# Design review: a nanobody against a plasmid stabilization protein

The target is a plasmid stabilization protein from Planctomycetota, possibly one domain of it.

Target sequence: MIRIHPGAHAESAEAHLHYLAENAETAERFLNAVIDGYATAAASPLRWPQDEDGFRRYKLPDFPYLIFYEVLPDGIHVFAVAHGARKPGYWHDRAGL

Starting nanobody (VHH), numbered sequentially along the chain: QVQLVESGGGLVQAGGSLRLSCAVSGRIFSDYNMGWFRQAPGKEREFVAGIAPSGGTTYVADSAKGRFTISRDNAKNSVYLQMDSLKPEDTALYYCAAIKLRYSYGDQEIRLTMYWGQGTQVTVSS

Predicted structure:
């Protein structure tokens, strides 16, 4: 099971708008990369690097975005779809501290 | 259901300005990315400008950068496109769009839904 925090979903929507200003084909590829990234992280949730804070991250192929998530007994909870240049941990409030 | 009505198009001389407006109906206007697209005769519809729900972040296609400014007024459910330094190449039918992304847990898919207005004609004479 994959849970998506509203903030992570909003970040995907804004990134899509950013890529749409470049071209529609790249914007579509970005959305496909996000959904494929969710599935990849959920399929092997312990495989991807873990932060000092205990959260895991998965870097999207071909895009400068990371999926930040925690592992659940039955899946993952995604908290952010973050551009790699953003301040580390800006989304921590979404996880309830 | 989202309905969009554009206005403000017309005939203008090259170098002139127009301001397009888009009145949006629906309960969740503040949650949508909003955009302007255009379609010239014989061409595909292309992105012009977009604005995130907060209204603080805007995105403008290269062909319009520095000349066009998108804004939104969530209290009035309205989106605007200020077009300055207009060129004959800007002649097109301009569409307002509401852009919704939805994650479908059942299908594990991100789905894009576009709601379109009827368009308003902009004609720039040389």
């Amino acid at each position: 099971m994959i849970r998506i925090h509203p903030g992570a979903h909003a970040e995907s929507a804004e990134a899509h708008l950013h890529y749409l200003a470049e071209n529609a084909e790249t914007a579509e590829r970005f959305l496909n990369a996000v959904i494929d990234g969710y599935a990849t992280a959920a399929a092997s949730p312990l495989r991807w690097p873990q932060d000092e804070d205990g959260f895991r991250r998965y870097k999207l192929p071909d895009f400068p975005y990371l999926i930040f998530y925690e592992v659940l007994p039955d899946g993952i909870h995604v908290f952010a779809v973050a551009h790699g240049a953003r301040k580390p941990g800006y989304w921590h409030d979404r996880a309830g501290l | 259901q989202v309905q969009l009505v554009e206005s403000g198009g017309g005939l203008v001389q090259a170098g002139g300005s127009l301001r397009l407006s888009c009145a949006v109906s629906g309960r969740i206007f503040s949650d949508y990315n909003m955009g302007w697209f255009r379609q010239a005769p014989g061409k595909e519809r292309e992105f012009v400008a977009g604005i995130a729900p907060s209204g603080g972040t805007t995105y403008v296609a290269d062909s319009a950068k520095g000349r066009f400014t998108i804004s939104r007024d969530n209290a009035k459910n309205s989106v605007y496109l200020q077009m300055d330094s207009l060129k004959p190449e800007d002649t097109a039918l301009y569409y307002c769009a509401a852009i919704k992304l939805r994650y479908s847990y059942g299908d594990q898919e991100i789905r894009l839904t576009m709601y379109w207005g009827q368009g308003t004609q902009v004609t720039v004479s040389s």

No binding was measured at any point; the structures and the effects described here are all the output of computational prediction.

1. The first mutation is A52->Y, in CDR2 of the binder. A52 is a small residue that makes only slight contact with the target's E14 and L17. Predicted affinity is much lower with tyrosine, and the starting design remains the template. Y52 does gain fuller contact with both E14 and L17, but its neighbor T57 loses its hydrogen bond and its contact with E14, and Y103 in CDR3 lets go of the target's I35. The likely reason is size: a large ring where a methyl group sat appears to displace contacts that were already working.

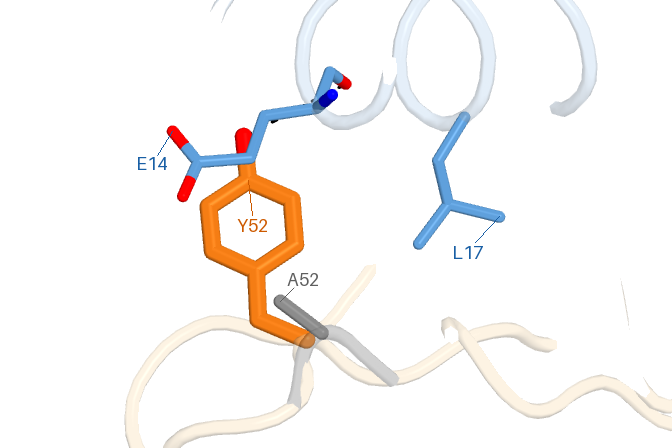
Close-up of A52->Y with the target's E14 and L17; the old side chain is gray, the new one orange and the target's residues blue. Each close-up shows one of several predicted models, with close polar atoms joined by dashes; the text counts only contacts that most of the models share.

2. Next comes N33->L in CDR1. The side chain of N33 hydrogen-bonds to the backbone of the target's A13 and also lies against L17. Predicted affinity decreases sharply, so the template is unchanged. The model does not settle on a position for L33, so no new contacts can be read from it. Leucine is nonpolar and cannot replace the asparagine's hydrogen bond, which probably accounts for at least part of the loss.

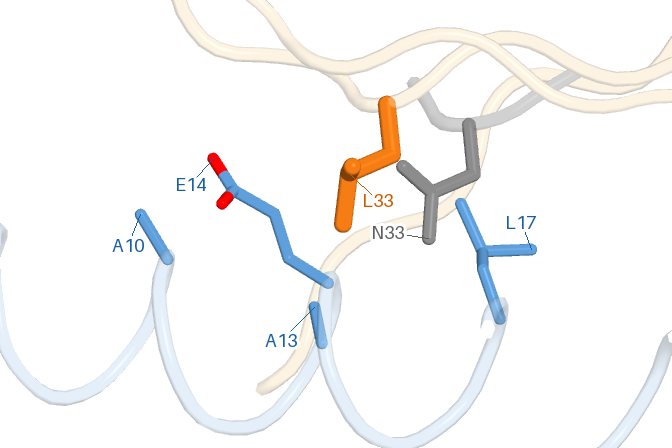
Close-up of N33->L with the target's A10, A13, E14 and L17.

3. I110->L is a subtle change in CDR3, swapping one aliphatic side chain for another of the same size but different branching. I110 rests on the target's V34 and I35. With leucine, predicted affinity is higher, and the design carrying L110 becomes the template. L110 keeps both of those contacts, while the binder's L101 gains contact with the target's H9. The shape of leucine may simply suit this nonpolar patch better, though the contacts at position 110 itself look the same.

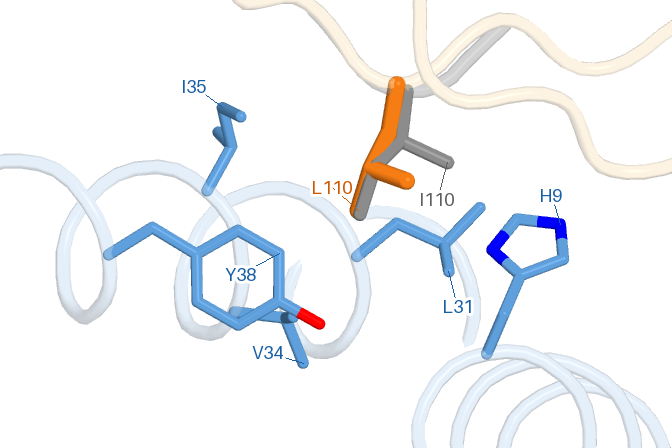
Close-up of I110->L with the target's H9, L31, V34, I35 and Y38.

4. This step combines I51->M and T57->K in CDR2 with I99->V in CDR3. I51 makes slight contact with the target's L17, T57 hydrogen-bonds to E14 and touches it, and I99 lies loosely near H16, L17 and L20. Together the three mutations make predicted affinity much lower, and the template stays. M51 does no more than I51 did, K57 keeps only a light touch on E14, and V99 has no lasting contact with the target. Y103 exchanges I35 for I2. Lysine has the opposite charge to E14, yet no salt bridge appears. The blame cannot be divided among the three.

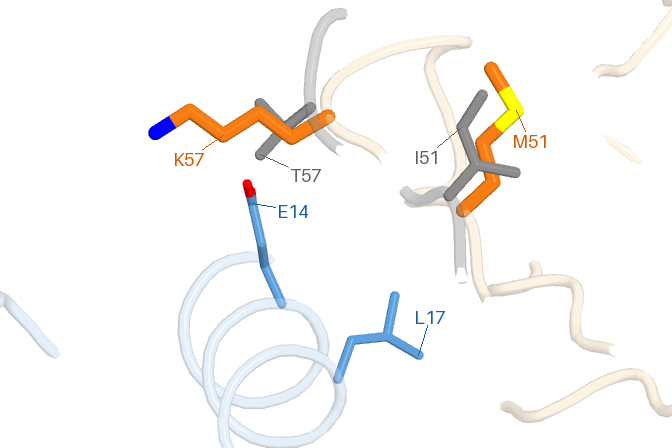
Close-up of T57->K and I51->M with the target's E14 and L17.

5. L112->F places an aromatic ring near the end of CDR3, where L112 lies against the target's H16. Predicted affinity falls by a large margin, and the template is kept. On paper F112 does more than leucine, touching L31 as well as H16, and Y103 gains I2. The only listed loss is T57's contact with E14. These contacts do not explain so large a drop; the extra bulk of the ring may be poorly tolerated, but that is a guess.

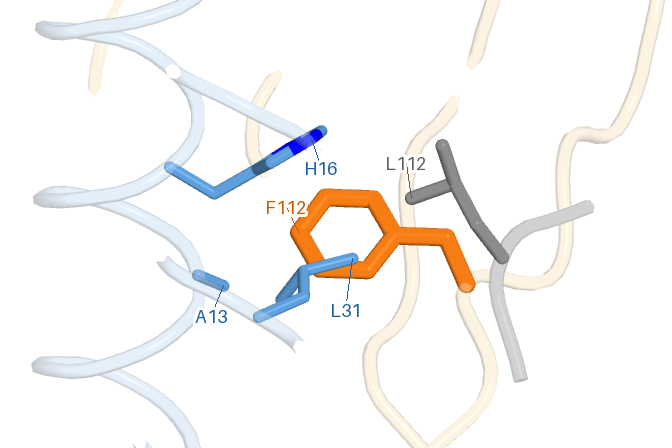
Close-up of L112->F with the target's A13, H16 and L31.

6. Three mutations arrive together: G50->Q and A52->M in CDR2, and Y105->K in CDR3. G50 only grazes the target's L17, A52 rests on E14, and Y105 touches I2 while its side chain hydrogen-bonds to the backbone of I4. Predicted affinity is again much lower, and the template does not change. None of the three new side chains has a position the model is sure of. Two small residues have become long, flexible ones and an aromatic ring has been lost, so a disturbed interface is plausible, but no single mutation can be held responsible.

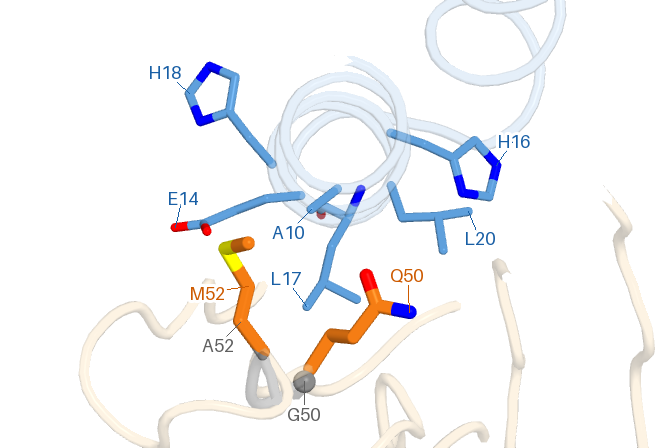
Close-up of A52->M and G50->Q, the variant laid onto the template's pose, with the target's A10, E14, H16, L17, H18 and L20.

7. S54->D changes a CDR2 residue that has no lasting contact with the target. Even so, predicted affinity drops steeply, and the template holds. D54 makes no lasting contact either; what changes is that nearby A52 loses its contact with the target's E14. Aspartate and E14 are both negatively charged, so putting an acid into the loop that faces E14 probably works against the interface even without direct contact.

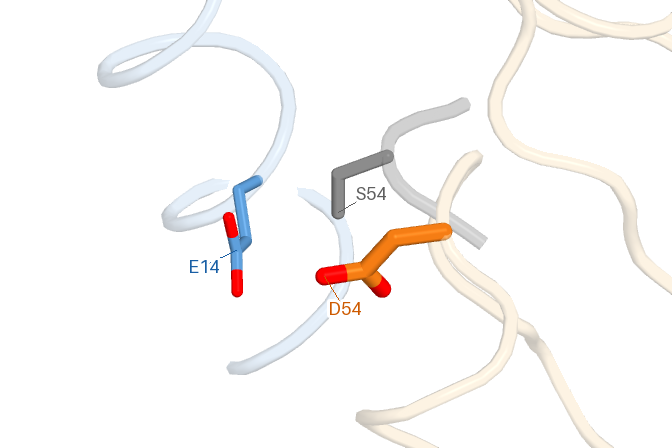
Close-up of S54->D with the target's E14.

8. This step joins N33->G in CDR1, G50->L in CDR2 and L110->R in CDR3. N33 hydrogen-bonds to the backbone of the target's A13 and touches L17, G50 grazes L17, and L110 covers V34 and I35. The combination has much lower predicted affinity and is dropped. The model places none of the three new side chains with confidence. Glycine has no side chain to make N33's hydrogen bond, and arginine brings a charge to a nonpolar patch; either could contribute, and the step does not separate them.

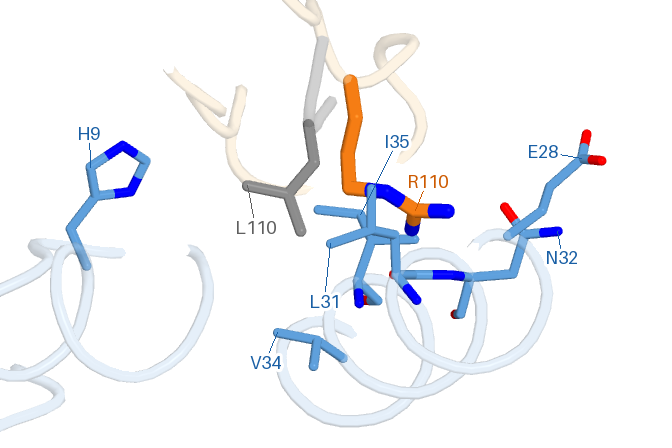
Close-up of L110->R, the variant laid onto the template's pose, with the target's H9, E28, L31, N32, V34 and I35.

9. Y105->E returns to a CDR3 position already changed once in company. Y105 touches the target's I2, and its side chain hydrogen-bonds to the backbone of I4. Predicted affinity increases, and the design with E105 becomes the template. E105 itself makes only light contact with M1, I2 and R3. Its neighbors do more: Y103's side chain now hydrogen-bonds to the backbone of I2, and Q108 comes to rest on I2. Glutamate's negative charge near the target's positive R3 is a plausible reason for the gain.

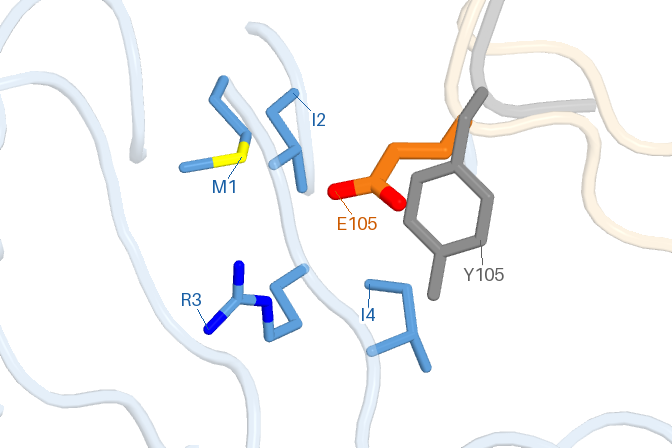
Close-up of Y105->E with the target's M1, I2, R3 and I4.

10. Here G55->T in CDR2 is combined with E109->T and M114->Y in CDR3. G55 and M114 have no lasting contact with the target, and E109 only brushes I35. Predicted affinity is higher, and all three mutations pass into the template. T55 hydrogen-bonds to E14 and lies against it, T109 touches I35 as lightly as before, and Y114 reaches H16 and L20 loosely. The framework residue F37 gains contact with L20, while T57 loses its closer contact with E14. A polar threonine suits an acidic neighbor, but the gain belongs to the group, since nothing here isolates one mutation.

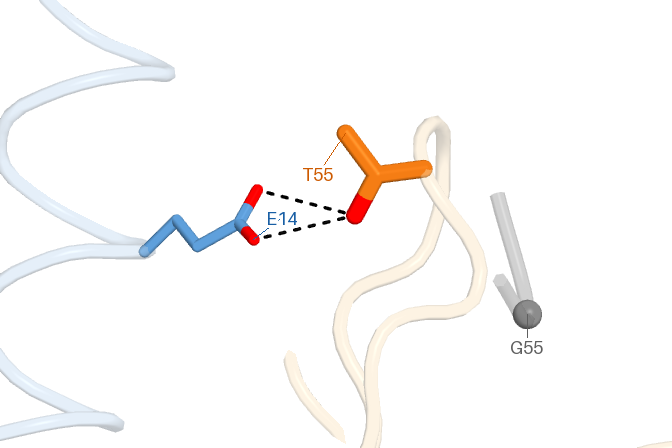
Close-up of G55->T, the old binder laid onto the new pose, with the target's E14.

11. N33->L is tried again, now in the improved background. N33 still hydrogen-bonds through its side chain to the backbone of the target's A13 and touches L17. Predicted affinity is much lower once more, and the template stays. This time L33 has a clear position, in contact with both A13 and L17, but the hydrogen bond is gone. Y103 also loses its hydrogen bond to the backbone of I2 and its contact with I35. Nonpolar contact apparently does not make up for the missing polar group.

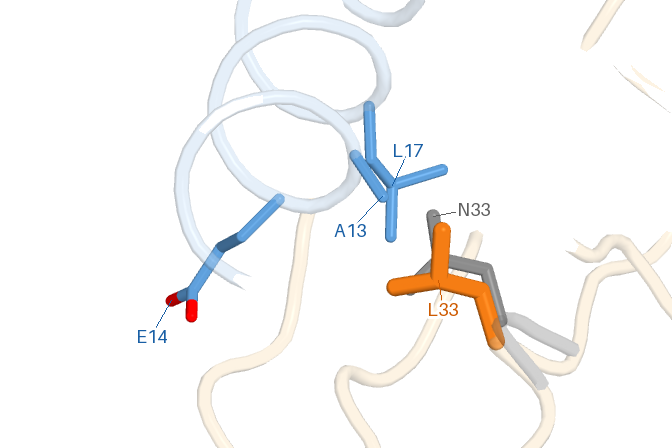
Close-up of N33->L with the target's A13, E14 and L17.

12. T57->V in CDR2 is joined by L101->F and R102->M in CDR3. T57 now makes only slight contact with the target's E14, and R102 likewise with H9. L101 does much more: its backbone hydrogen-bonds to H9, and it touches H9, S12, A13 and L31. The result is a large decrease in predicted affinity, and the template is retained. F101 touches S12, A13, H16 and L31 but loses H9 altogether, while V57 and M102 keep their light touches. N33 gains contact with A13, T55 loses contact with E14, and Y103 loses both I35 and its hydrogen bond to I2. The larger ring at 101 may disturb its surroundings, though the other two mutations could share the blame.

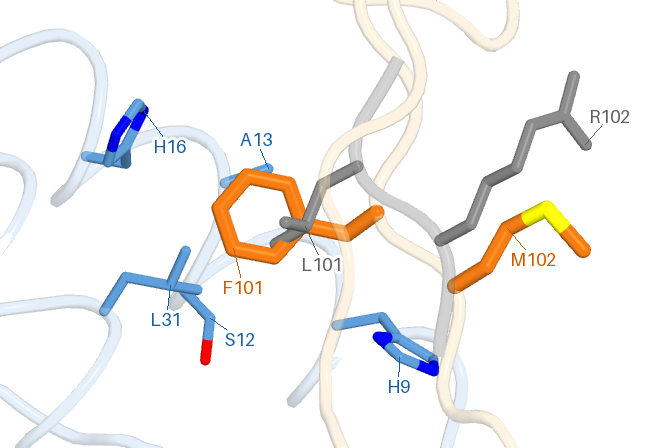
Close-up of L101->F and R102->M with the target's H9, S12, A13, H16 and L31.

13. A52->K in CDR2 comes with R102->H and Y114->N in CDR3. A52 rests on the target's E14, R102 lightly touches H9, and Y114 loosely meets H16 and L20. Predicted affinity is much lower, and the template is unchanged. K52 forms a salt bridge with E14, as their opposite charges would suggest, but T55 loses its hydrogen bond and its contact with that same residue. H102 behaves much like R102, and N114 loses touch with the target. A new salt bridge is evidently not enough to rescue this combination.

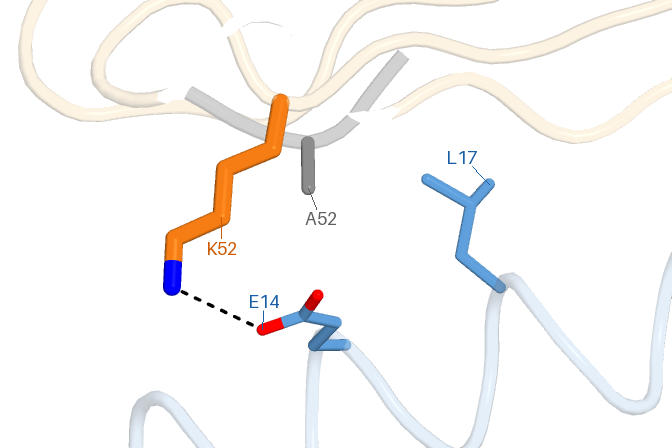
Close-up of A52->K with the target's E14 and L17.

14. A52->I and T57->V in CDR2 are paired with T109->L in CDR3. A52 rests on the target's E14, T57 touches it slightly, and T109 lightly meets I35. Predicted affinity is lower, though this is not among the steepest falls, and the template stays. I52 contacts L17 as well as E14, V57 is no closer than T57 was, and L109 has no lasting contact. T55 again loses both its hydrogen bond and its contact with E14. Added bulk at 52 may be crowding out T55, but the three mutations are not separated.

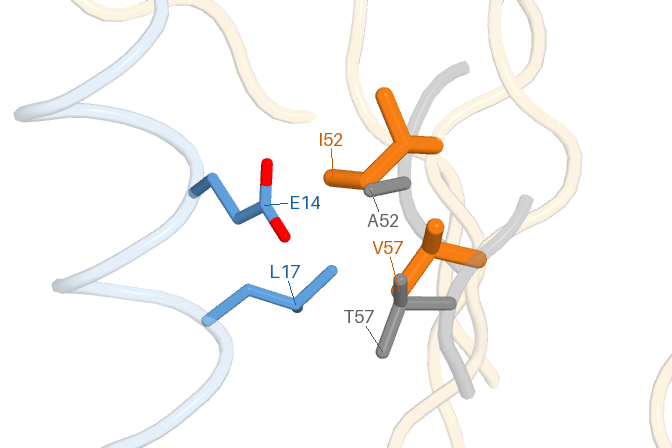
Close-up of A52->I and T57->V with the target's E14 and L17.

15. Y103->R replaces a central aromatic residue of CDR3. The side chain of Y103 hydrogen-bonds to the backbone of the target's I2, and its ring lies against I4, I35 and Y38. Predicted affinity decreases greatly, and the template is kept. R103 hydrogen-bonds to the backbone of I4 and touches I4 and H9, but I35 and Y38 are left uncovered, and F37 loses L20. A charged, non-aromatic side chain is probably a poor substitute for the tyrosine ring on this largely nonpolar surface.

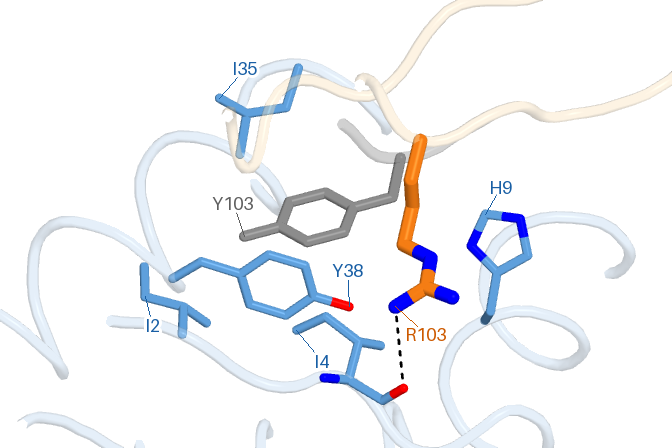
Close-up of Y103->R with the target's I2, I4, H9, I35 and Y38.

16. Y59->F, in CDR2, removes a single hydroxyl group. Y59 hydrogen-bonds to the target's E14 and lies against E14, L17 and H18. Predicted affinity is practically unchanged, so the template is not replaced. F59 keeps all three contacts and loses only the hydrogen bond. The inference is that the aromatic ring matters more here than the hydroxyl.

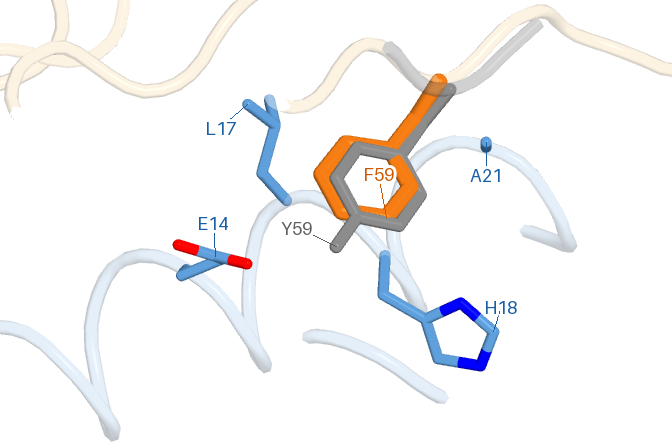
Close-up of Y59->F with the target's E14, L17, H18 and A21.

17. N33->H in CDR1, G50->E in CDR2 and L101->V in CDR3 are made together. N33 holds the backbone of the target's A13 and touches L17, and G50 grazes L17. L101 hydrogen-bonds through its backbone to H9 and covers H9, S12, A13 and L31. Predicted affinity is much lower, and the template remains. The model finds no dependable position for any of the three replacements. Valine is smaller than leucine and glutamate adds a negative charge near E14, so several causes are possible and none is isolated.

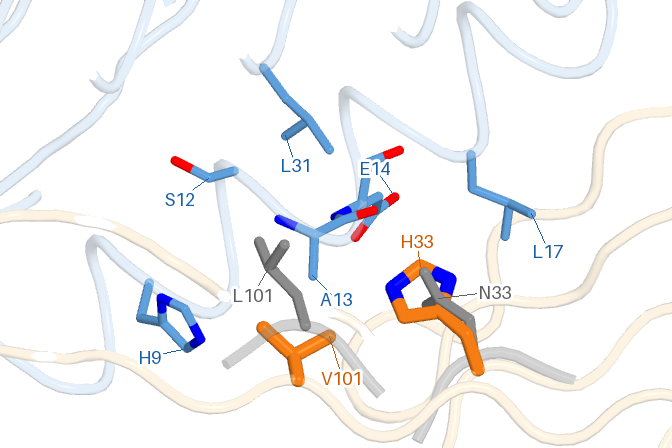
Close-up of L101->V and N33->H, the variant laid onto the template's pose, with the target's H9, S12, A13, E14, L17 and L31.

18. T55->R tests a CDR2 position on its own. T55 hydrogen-bonds to the target's E14 and lies against it. Predicted affinity stays about the same, and the template is not replaced. Despite its positive charge, R55 forms no lasting contact with E14 or any other target residue. The threonine's contacts with E14 therefore seem to add little by themselves.

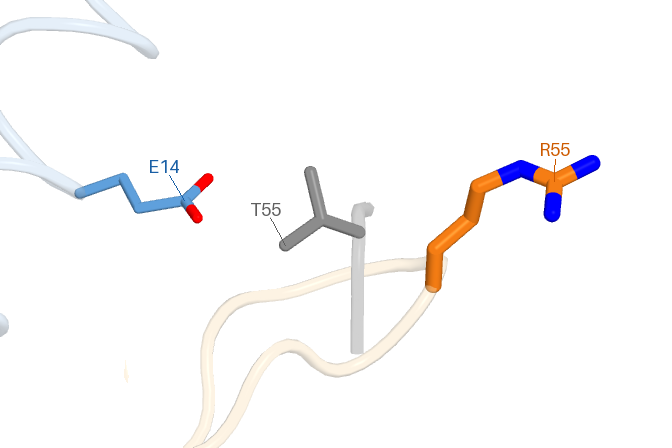
Close-up of T55->R with the target's E14.

The best design overall is the one reached at step 10. It carries G55->T, Y105->E, E109->T, I110->L and M114->Y, and its predicted affinity is far higher than that of the starting nanobody.

Final sequence: QVQLVESGGGLVQAGGSLRLSCAVSGRIFSDYNMGWFRQAPGKEREFVAGIAPSTGTTYVADSAKGRFTISRDNAKNSVYLQMDSLKPEDTALYYCAAIKLRYSEGDQTLRLTYYWGQGTQVTVSS

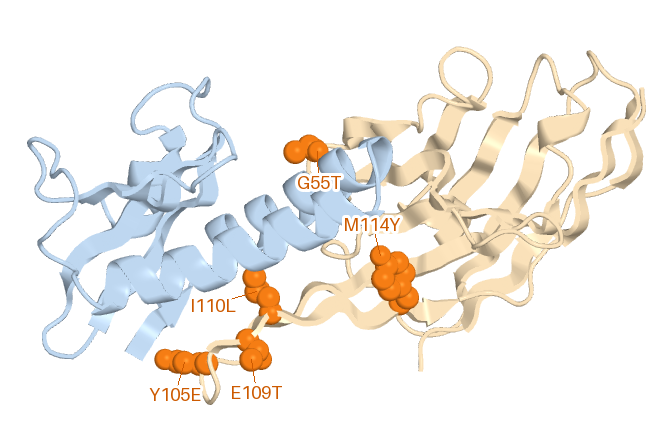
The whole final complex, with the target in pale blue, the binder in pale orange and the side chains that differ from the start as orange spheres.

What this target wants, as far as the predictions go, is a mostly nonpolar binder surface with a few well-placed polar groups. CDR3 carries much of it. At 110 the predictions favor leucine over isoleucine against the target's V34 and I35; arginine fared badly there, though in company. Position 103 favors tyrosine, whose ring covers I4, I35 and Y38, over arginine. At 112, leucine against H16 and L31 is favored over phenylalanine. Leucine at 101 contacts H9, S12, A13 and L31, and both phenylalanine and valine came with large losses, but only alongside other mutations. Near the target's R3, glutamate at 105 is favored over tyrosine.

In CDR1, asparagine at 33 is the clearest polar requirement: leucine failed twice alone, and glycine and histidine failed in combinations. In CDR2, position 59 needs an aromatic ring on E14, L17 and H18, with or without the hydroxyl. Position 52 is best kept small; tyrosine failed alone, and methionine, lysine and isoleucine all failed in mixed steps.

E14 is a tempting partner for positive charge, but the predictions give little reward for pursuing it. Lysine at 52 won a salt bridge in a losing combination, and arginine at 55 changed almost nothing. Negative charge at 54 is best avoided. Position 55 looks tolerant, and 57 remains unresolved because it was only ever changed in company. The framework residues F37 and F47 touch L17, L20 and A21 in the final model but were never varied, so keeping them is a cautious choice, not a tested one.